Side-chain swaps in a minibinder against signal recognition particle receptor subunit beta

The target is signal recognition particle receptor subunit beta, a GTPase from Desulfurobacteriaceae.

Target sequence (possibly a single domain): MKKVIVCGPYNAGKTSFIKNVNPEEFVGTEENEIDIESLEALPTTTTVGVEINSVKIKGKEIVFIGLPGQEKFDFIWETVGSKFDGILFLVPSTATLRDASLYIDFFSQFESFKIAFKRLLVTYPEKLTSSKKETFSLLGVPIKVIDPTQQEEVKKFLEELSGEI

Starting 64-residue binder: MLEEYVAAAERYKAKLRKLFPDDDDIDDDEITQLALINAVAELGPEPFSNMRDAIEVVREALSQ

Modelled complex:
């Protein structure tokens, strides 16, 4: 079994990504992503618990554990996310470099970070500019652009991940 | 009430054990920690000082 941490700010699409790993087996609290697509206001609910799912690909079981996005939950980041075989940093294409670097800096302190599979998943691809993509590339983590609401994009990424983890 | 938190933690433990039926893949301490986090997240920490304290109180109640 391989353990993959999914982290990033509250509006990054973590819930959509983890649900689309295996929609029938998702474990989480109340859904908070309902208002992500509403532009009336910023998403009003933030996932405060952990989200868990798993998938078996080519005989390999991969567990995804989504962490709450707000920095005040860093005790959860440490207790749940200090050991991993992979880590995915989800950031919306509109995120600042500071917001994205917060998570990378925090998890870089753990020994797992040195050898783990790592990807920066940039979400909201329709809003991503070339300038922003260059800015994100300065973070030193390989970039993948993804729409986590599209199950086929998540599935394609899972096949790539399974070959490298 | 504490009973509600314990019941929620047991529900999350059952869901996670269904997801991970093989004890070799994930130990019970890790399952318990994930379940406690979600139980407190679902019901809120308000009777407790904070979420960290709530988790520890519910953990002790589960071990009884």
């Amino acid at each position: 079994m391989k353990k993959v941490i999914v982290c990033g700010p509250y509006n990054a699409g973590k819930t959509s990504f983890i649900k689309n790993v295996n929609p029938e087996e998702f474990v989480g609290t109340e859904e908070n992503e309902i208002d992500i697509e509403s532009l009336e206001a910023l998403p009003t609910t933030t996932t405060v618990g952990v989200e868990i799912n798993s998938v078996k690909i080519k005989g390999k079981e991969i567990v995804f554990i989504g962490l709450p996005g707000q920095e005040k939950f860093d005790f959860i980041w440490e207790t749940v996310g200090s050991k991993f075989d992979g880590i995915l940093f989800l950031v919306p294409s509109t995120a600042t470099l500071r917001d994205a670097s917060l998570y990378i800096d925090f998890f870089s302190q753990f020994e797992s970070f040195k050898i783990a599979f790592k990807r920066l998943l940039v979400t909201y691809p329709e809003k991503l500019t070339s300038s922003k993509k260059e800015t994100f590339s300065l973070l030193g983590v390989p970039i993948k652009v993804i729409d986590p609401t599209q199950q086929e994009e998540v599935k394609k990424f899972l096949e790539e991940l399974s070959g490298e983890i | 009430m504490l009973e509600e938190y314990v019941a929620a933690a047991e529900r999350y433990k059952a869901k996670l054990r269904k997801l991970f039926p093989d004890d070799d893949d994930i130990d019970d301490d890790e399952i318990t920690q994930l379940a406690l986090i979600n139980a407190v997240a679902e019901l809120g920490p308000e009777p407790f000082s904070n979420m960290r304290d709530a988790i520890e109180v519910v953990r002790e109640a589960l071990s009884q």

All structures and binding effects described here come from computation, not experiment.

The first variant combines L19Y and M51L, and its predicted affinity is lower than that of the starting design. Binder L19, in helix 1, rests against target E25, I52 and N53, while M51, in helix 3, meets target F73, F75 and I76. Tyrosine adds bulk, and leucine replaces a flexible chain with a branched one. Either could disturb the fit, but the variant cannot be placed reliably on the target, so the cause stays open.

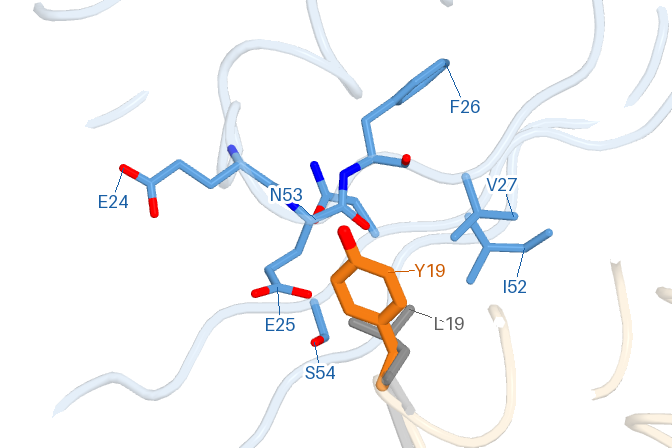
L19Y near target E25, I52 and N53, overlaid on the earlier pose, with the old side chain gray, the new one orange and target residues blue. Throughout, dashed lines are the polar contacts of just the one model drawn; the text follows the consensus of the predictions, so the two can differ.

A41V gives a much poorer predicted binder. The alanine sits in helix 2, against target V48, and with valine there the model finds no dependable binding position. A likely reading is that the helix approaches this target loop too closely to admit a branched side chain.

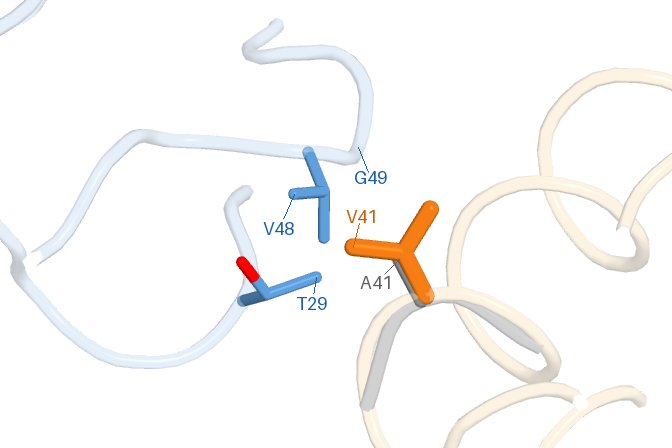
A41V overlaid on the earlier pose, beside target T29, V48 and G49.

With Y12S, the binder is predicted to bind far more weakly. The helix 1 tyrosine lies against target T29, and the serine variant has no well-defined placement. Serine keeps a hydroxyl but has neither the ring nor the reach, so it may give up packing against the target, support for the binder's own fold, or both.

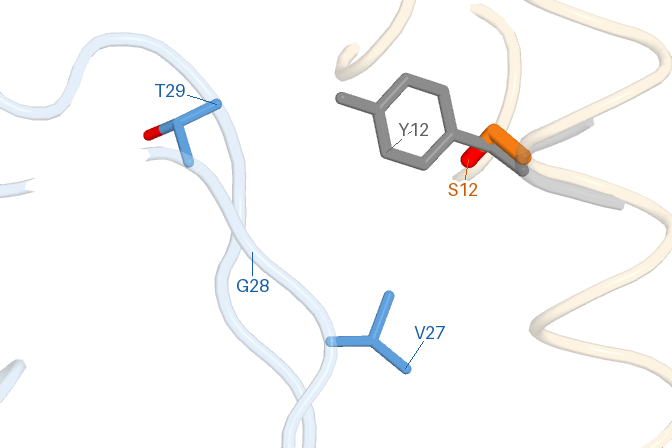
Y12S with target V27, G28 and T29.

Q33Y raises predicted affinity. The glutamine, in helix 2, only grazes target T79, whereas tyrosine hydrogen bonds to T79 and lies against both T79 and V80. That chemistry suits a threonine next to a valine, since tyrosine offers a polar tip together with a broad nonpolar face. This variant becomes the working design.

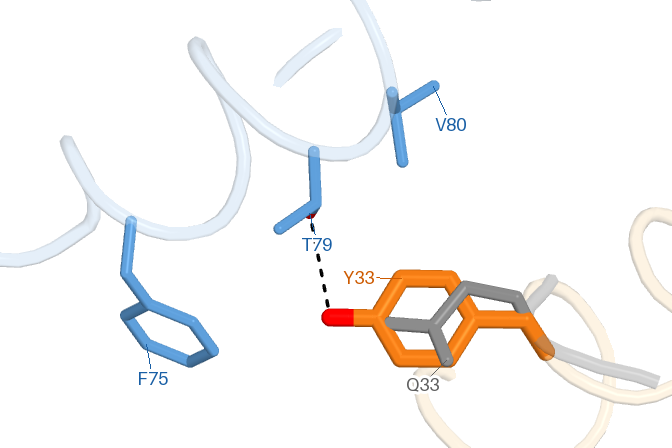
Q33Y with target F75, T79 and V80.

Next comes Y12F, a poorer predicted binder than the working design. Binder Y12 now only brushes the target loop from V27 to E30, and phenylalanine settles against V27. The contacts do not explain the drop, though the hydroxyl is the only chemical difference and so appears to be useful. Tyrosine stays.

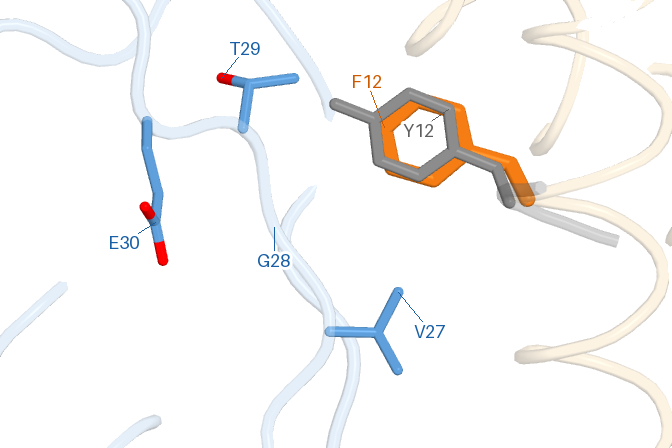
Y12F alongside target V27, G28, T29 and E30.

Pairing D25Y with Y33L lowers predicted affinity. In the binder's loop, Y25 keeps the aspartate's contact with target M1 and removes a negative charge near target E61. Leucine at 33, however, loses the hydrogen bond and hardly reaches target T79 and V80. Binder K15 also leaves target V27, while binder E42 picks up target E30. Given the gain from Q33Y, losing that tyrosine is a plausible cause, though the swaps are not separated.

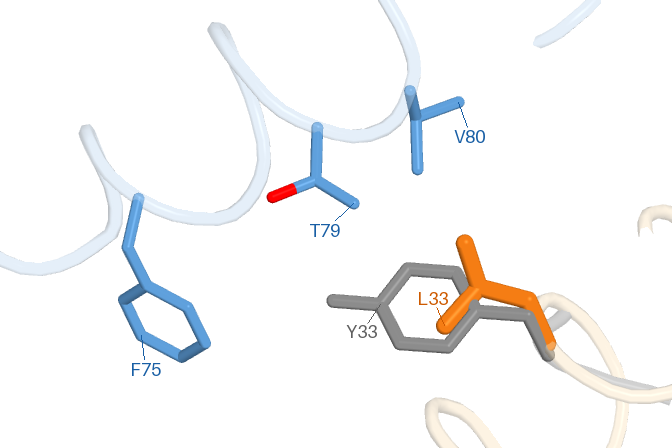
Y33L with target F75, T79 and V80.

The variant with Y33Q and E42Q is predicted to bind much more weakly, and its position on the target is uncertain. It gives up the tyrosine that engages target T79 and V80 and neutralizes a binder glutamate that skims target T29 and E31. The starting design docks with Q33, which suggests that E42Q contributes too, although its faint contacts do not show how.

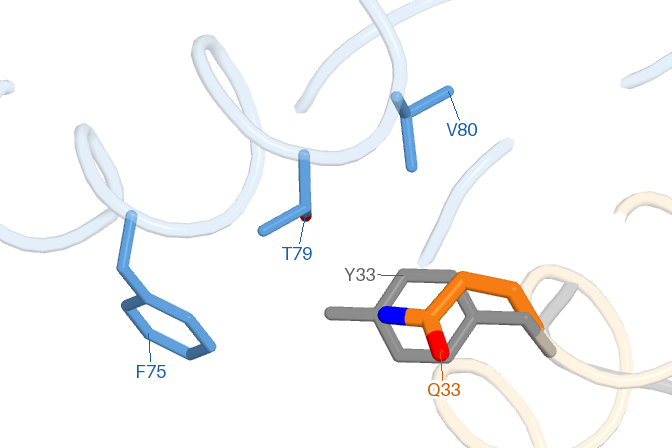
Y33Q near target F75, T79 and V80.

K15R and F20I together make a much better predicted binder. Arginine keeps the helix 1 contact with target V27 and adds a hydrogen bond to the backbone of target F26, a job suited to its long reach and guanidinium group. Isoleucine, in the loop that follows, retains target M1 and V63 but gives up I52.

The neighbors adjust as well: binder L19 forms a backbone hydrogen bond to target S54, binder I26 reaches target V63, and binder D25 is no longer close to target E61. The smaller residue at 20 may let the loop settle better, but the credit belongs to the pair, and both swaps enter the working design.

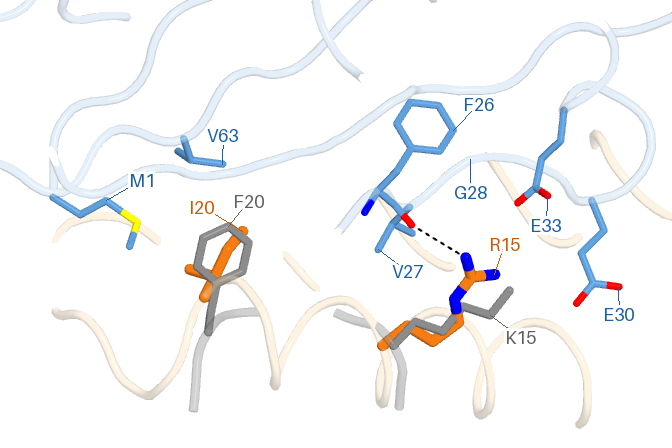
K15R and F20I with target M1, F26, V27 and V63.

R52H leaves predicted affinity about the same. Histidine lies against target F75 just as the helix 3 arginine does, and elsewhere binder D23 picks up target M1. The contact with F75 does not seem to need a long, positively charged side chain. The swap is not kept.

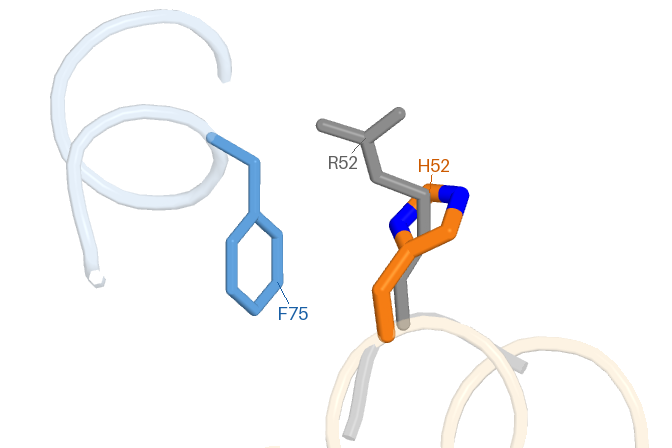
R52H beside target F75.

I37W is predicted to bind more weakly. The helix 2 isoleucine fits against target G49, V50 and I76. Tryptophan keeps G49 and I76, reaches P68 and F73 and hydrogen bonds to the backbone of V48, while binder Y33 gains target I76. But position 37 loses target V50, binder M51 loses target F75 and I76, and binder I55 loses F75. The large ring probably makes its contacts by crowding helix 3 away, so a residue can look better on its own while the interface suffers.

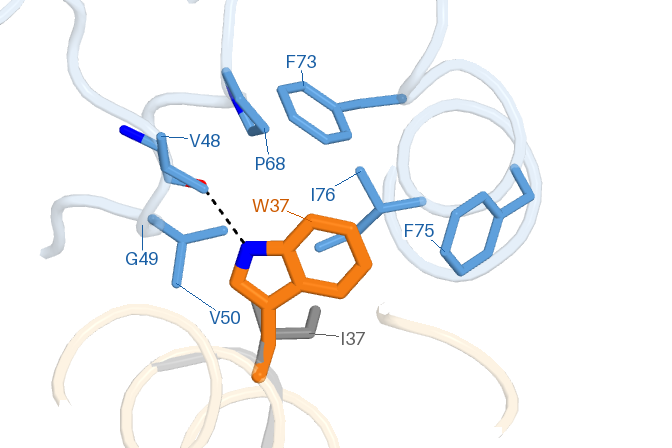
I37W among target V48, G49, V50, P68, F73, F75 and I76.

Predicted affinity is far lower with L34R and I37R, and no reliable complex emerges. Binder L34 normally touches target V50, I65 and V80, and I37 covers the adjoining nonpolar surface. Burying positive charges here would mean stripping away their water with no acidic partner to compensate, which probably accounts for the result.

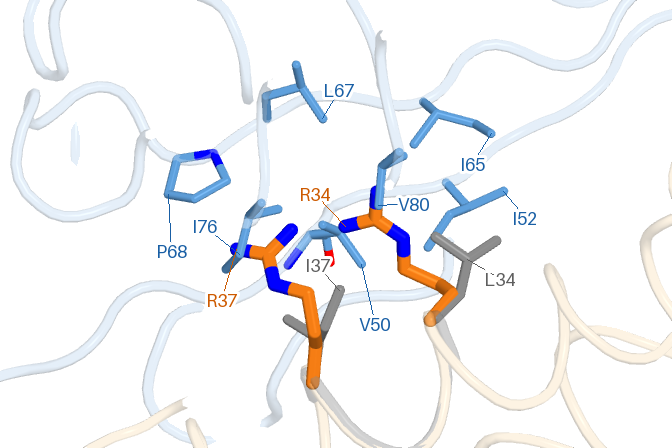
L34R and I37R overlaid on the earlier pose, near target V50, I65, I76 and V80.

Combining Y12N, L19H and M51L also yields a much poorer predicted binder, with no trustworthy docking arrangement. In the working design, Y12 touches target V27, L19 lies across target E25, V27 and I52, and M51 meets target T47, F73, F75 and I76. The swaps make helix 1 more polar and reshape the main contact of helix 3, and their effects cannot be untangled.

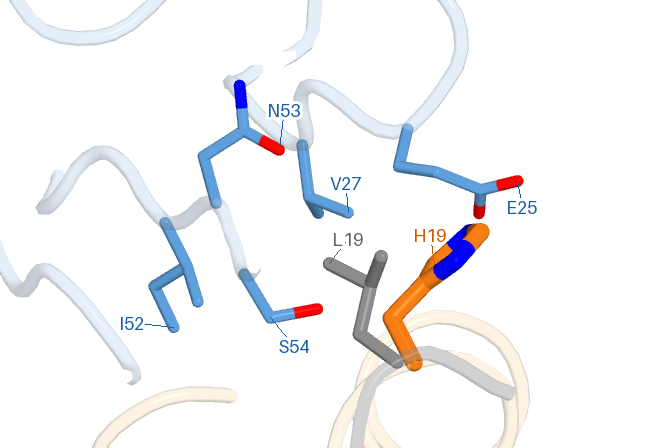
L19H with target E25, V27, I52, N53 and S54.

L16F with L34M lowers predicted affinity. Phenylalanine keeps the leucine's contacts with target V27 and I52, and methionine adds I52 to target V50, I65 and V80. Yet binder R15 loses its hydrogen bond to the target F26 backbone, and binder I26 leaves target V63. One inference is that the new side chains shift the binder enough to break contacts nearby, even though both remain nonpolar.

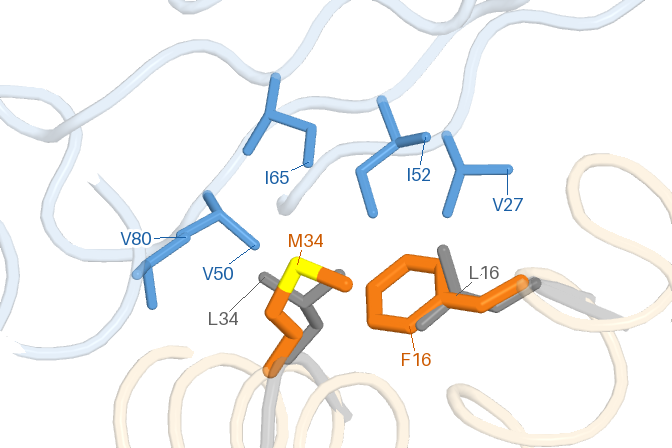
L16F and L34M with target V27, V50, I52, I65 and V80.

D25P plus E30D is predicted to bind about as tightly as the working design. Proline lies against target M1 and K3, where the aspartate only brushes M1, and binder I20 and P21 gain target I52 and E61, respectively. Meanwhile, shortening the helix 2 glutamate to aspartate breaks its salt bridge with target K3. Gains and losses may cancel, or neither may matter much. Neither swap is carried forward.

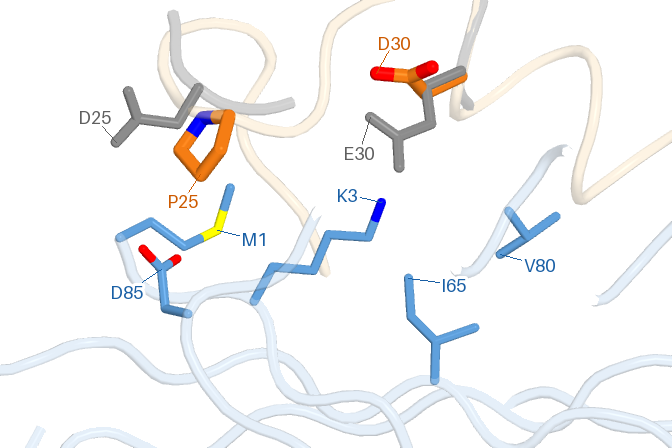
D25P and E30D near target M1 and K3.

The combination of L16I and D24S is predicted to bind more tightly. Isoleucine keeps target I52 but lets go of V27, and serine touches target M1 from a loop position that had no consistent contact. Binder L34 gains target I52, while binder I26 loses target V63. Better seating around I52 could help, as could removing a charge from a very acidic binder loop. Both swaps join the working design.

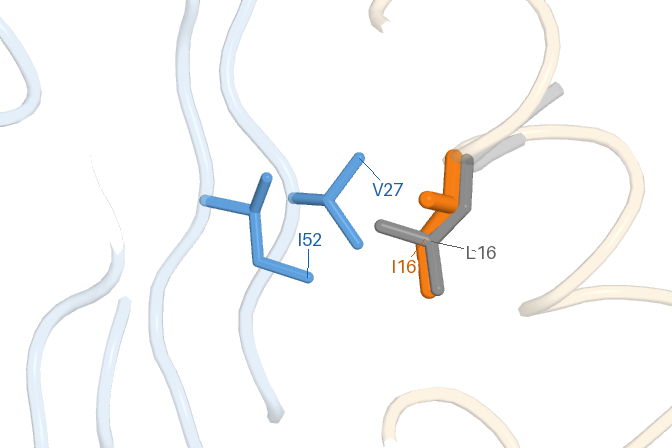
L16I with target V27 and I52.

With E10R, S49G and R52Q, predicted affinity is higher. Binder positions 10 and 49 make no lasting target contact before or after, and Q52 rests against target F75 as arginine did. The contacts therefore offer no explanation. A change in surface charge or in the loop before helix 3 is conceivable, but none of the swaps can be singled out. All three are kept.

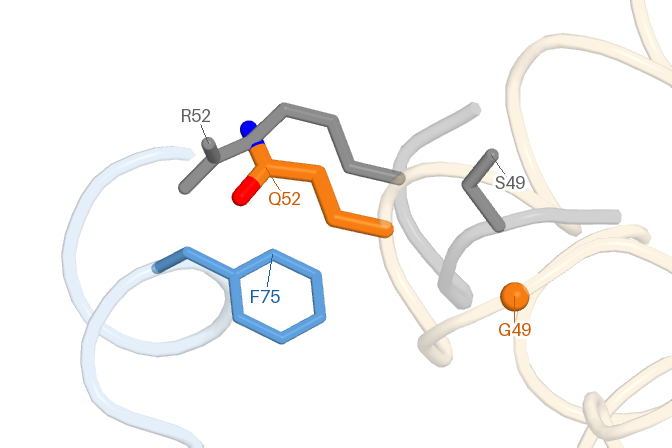
S49G and R52Q, with target F75.

L19F and I20F produce a poorer predicted binder. F19 spreads over target E25, F26, V27, I52, N53 and S54, but the backbone hydrogen bond to S54 is gone. F20 touches target M1 and V63, as isoleucine does. Further along, binder D25 loses a hydrogen bond to the M1 backbone and binder I26 loses M1 as well. Adjacent rings may be too bulky for the loop to sit closely against the target.

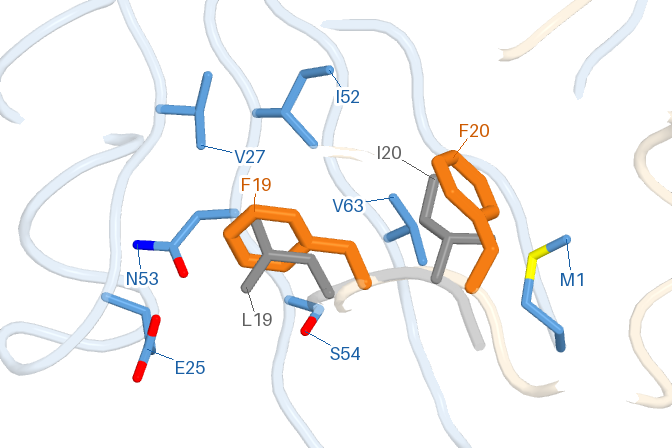
L19F and I20F with target M1, E25, V27, I52, S54 and V63.

With Y12I and L19N, the binder is predicted to bind far more weakly. Isoleucine at 12 no longer holds target V27 or any other partner. Asparagine at 19 touches target E25 and hydrogen bonds to its backbone, but abandons V27, I52, N53 and the bond to S54. The new polar contact seems a poor trade for so much lost packing, although the share of each swap is unknown.

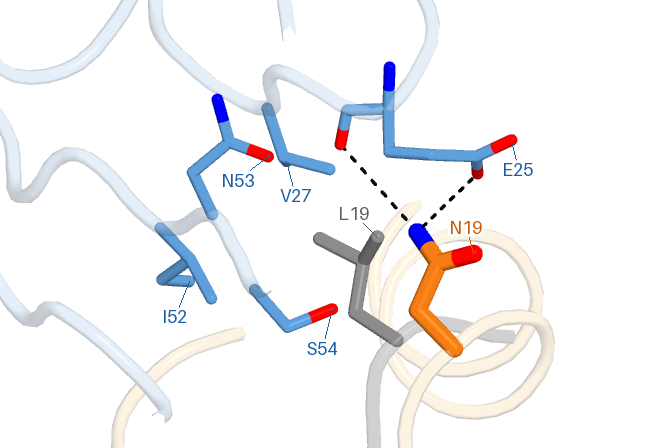
L19N with target E25, V27, I52, N53 and S54.

The best design overall carries E10R, K15R, L16I, F20I, D24S, Q33Y, S49G and R52Q. Its predicted affinity is much higher than that of the starting binder, and its interface is modelled with confidence.

Final sequence: MLEEYVAAARRYKARIRKLIPDDSDIDDDEITYLALINAVAELGPEPFGNMQDAIEVVREALSQ

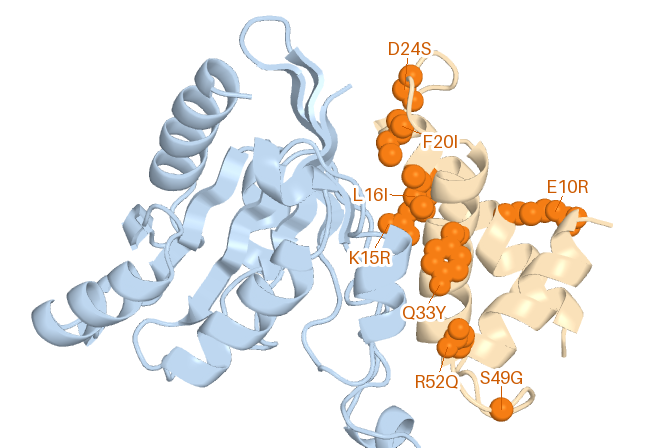
The final complex, with the target pale blue, the binder pale orange and side chains that differ from the start as orange spheres.

The predictions favor a binder whose helix 2 covers the target's nonpolar surface around V50, I52, I65, I76 and V80 with medium-sized aliphatic residues, here L34 and I37. Beside them, they favor a small residue at 41 against target V48 and a tyrosine at 33 that can both cover and hydrogen bond to target T79. Binder N38, which bonds to the target V50 backbone, is never varied, and the salt bridge from binder E30 to target K3 has no demonstrated benefit.

Along helix 1 and its loop, the preferred set is tyrosine at 12, arginine at 15 reaching the target F26 backbone, and aliphatic residues at 16, 19 and 20 against target V27, I52, M1 and V63. In helix 3, M51 meets target F73, F75 and I76, while position 52 is more permissive. Apart from position 12, these preferences rest largely on combined swaps.

The changes to avoid, judging by the predictions, are charges on the central nonpolar patch, extra bulk at 37 or 41, replacing either interface tyrosine, and aromatic or polar substitutes for L19. Added contacts tend to go with lower predicted affinity when they cost nearby packing or hydrogen bonds to the target's backbone.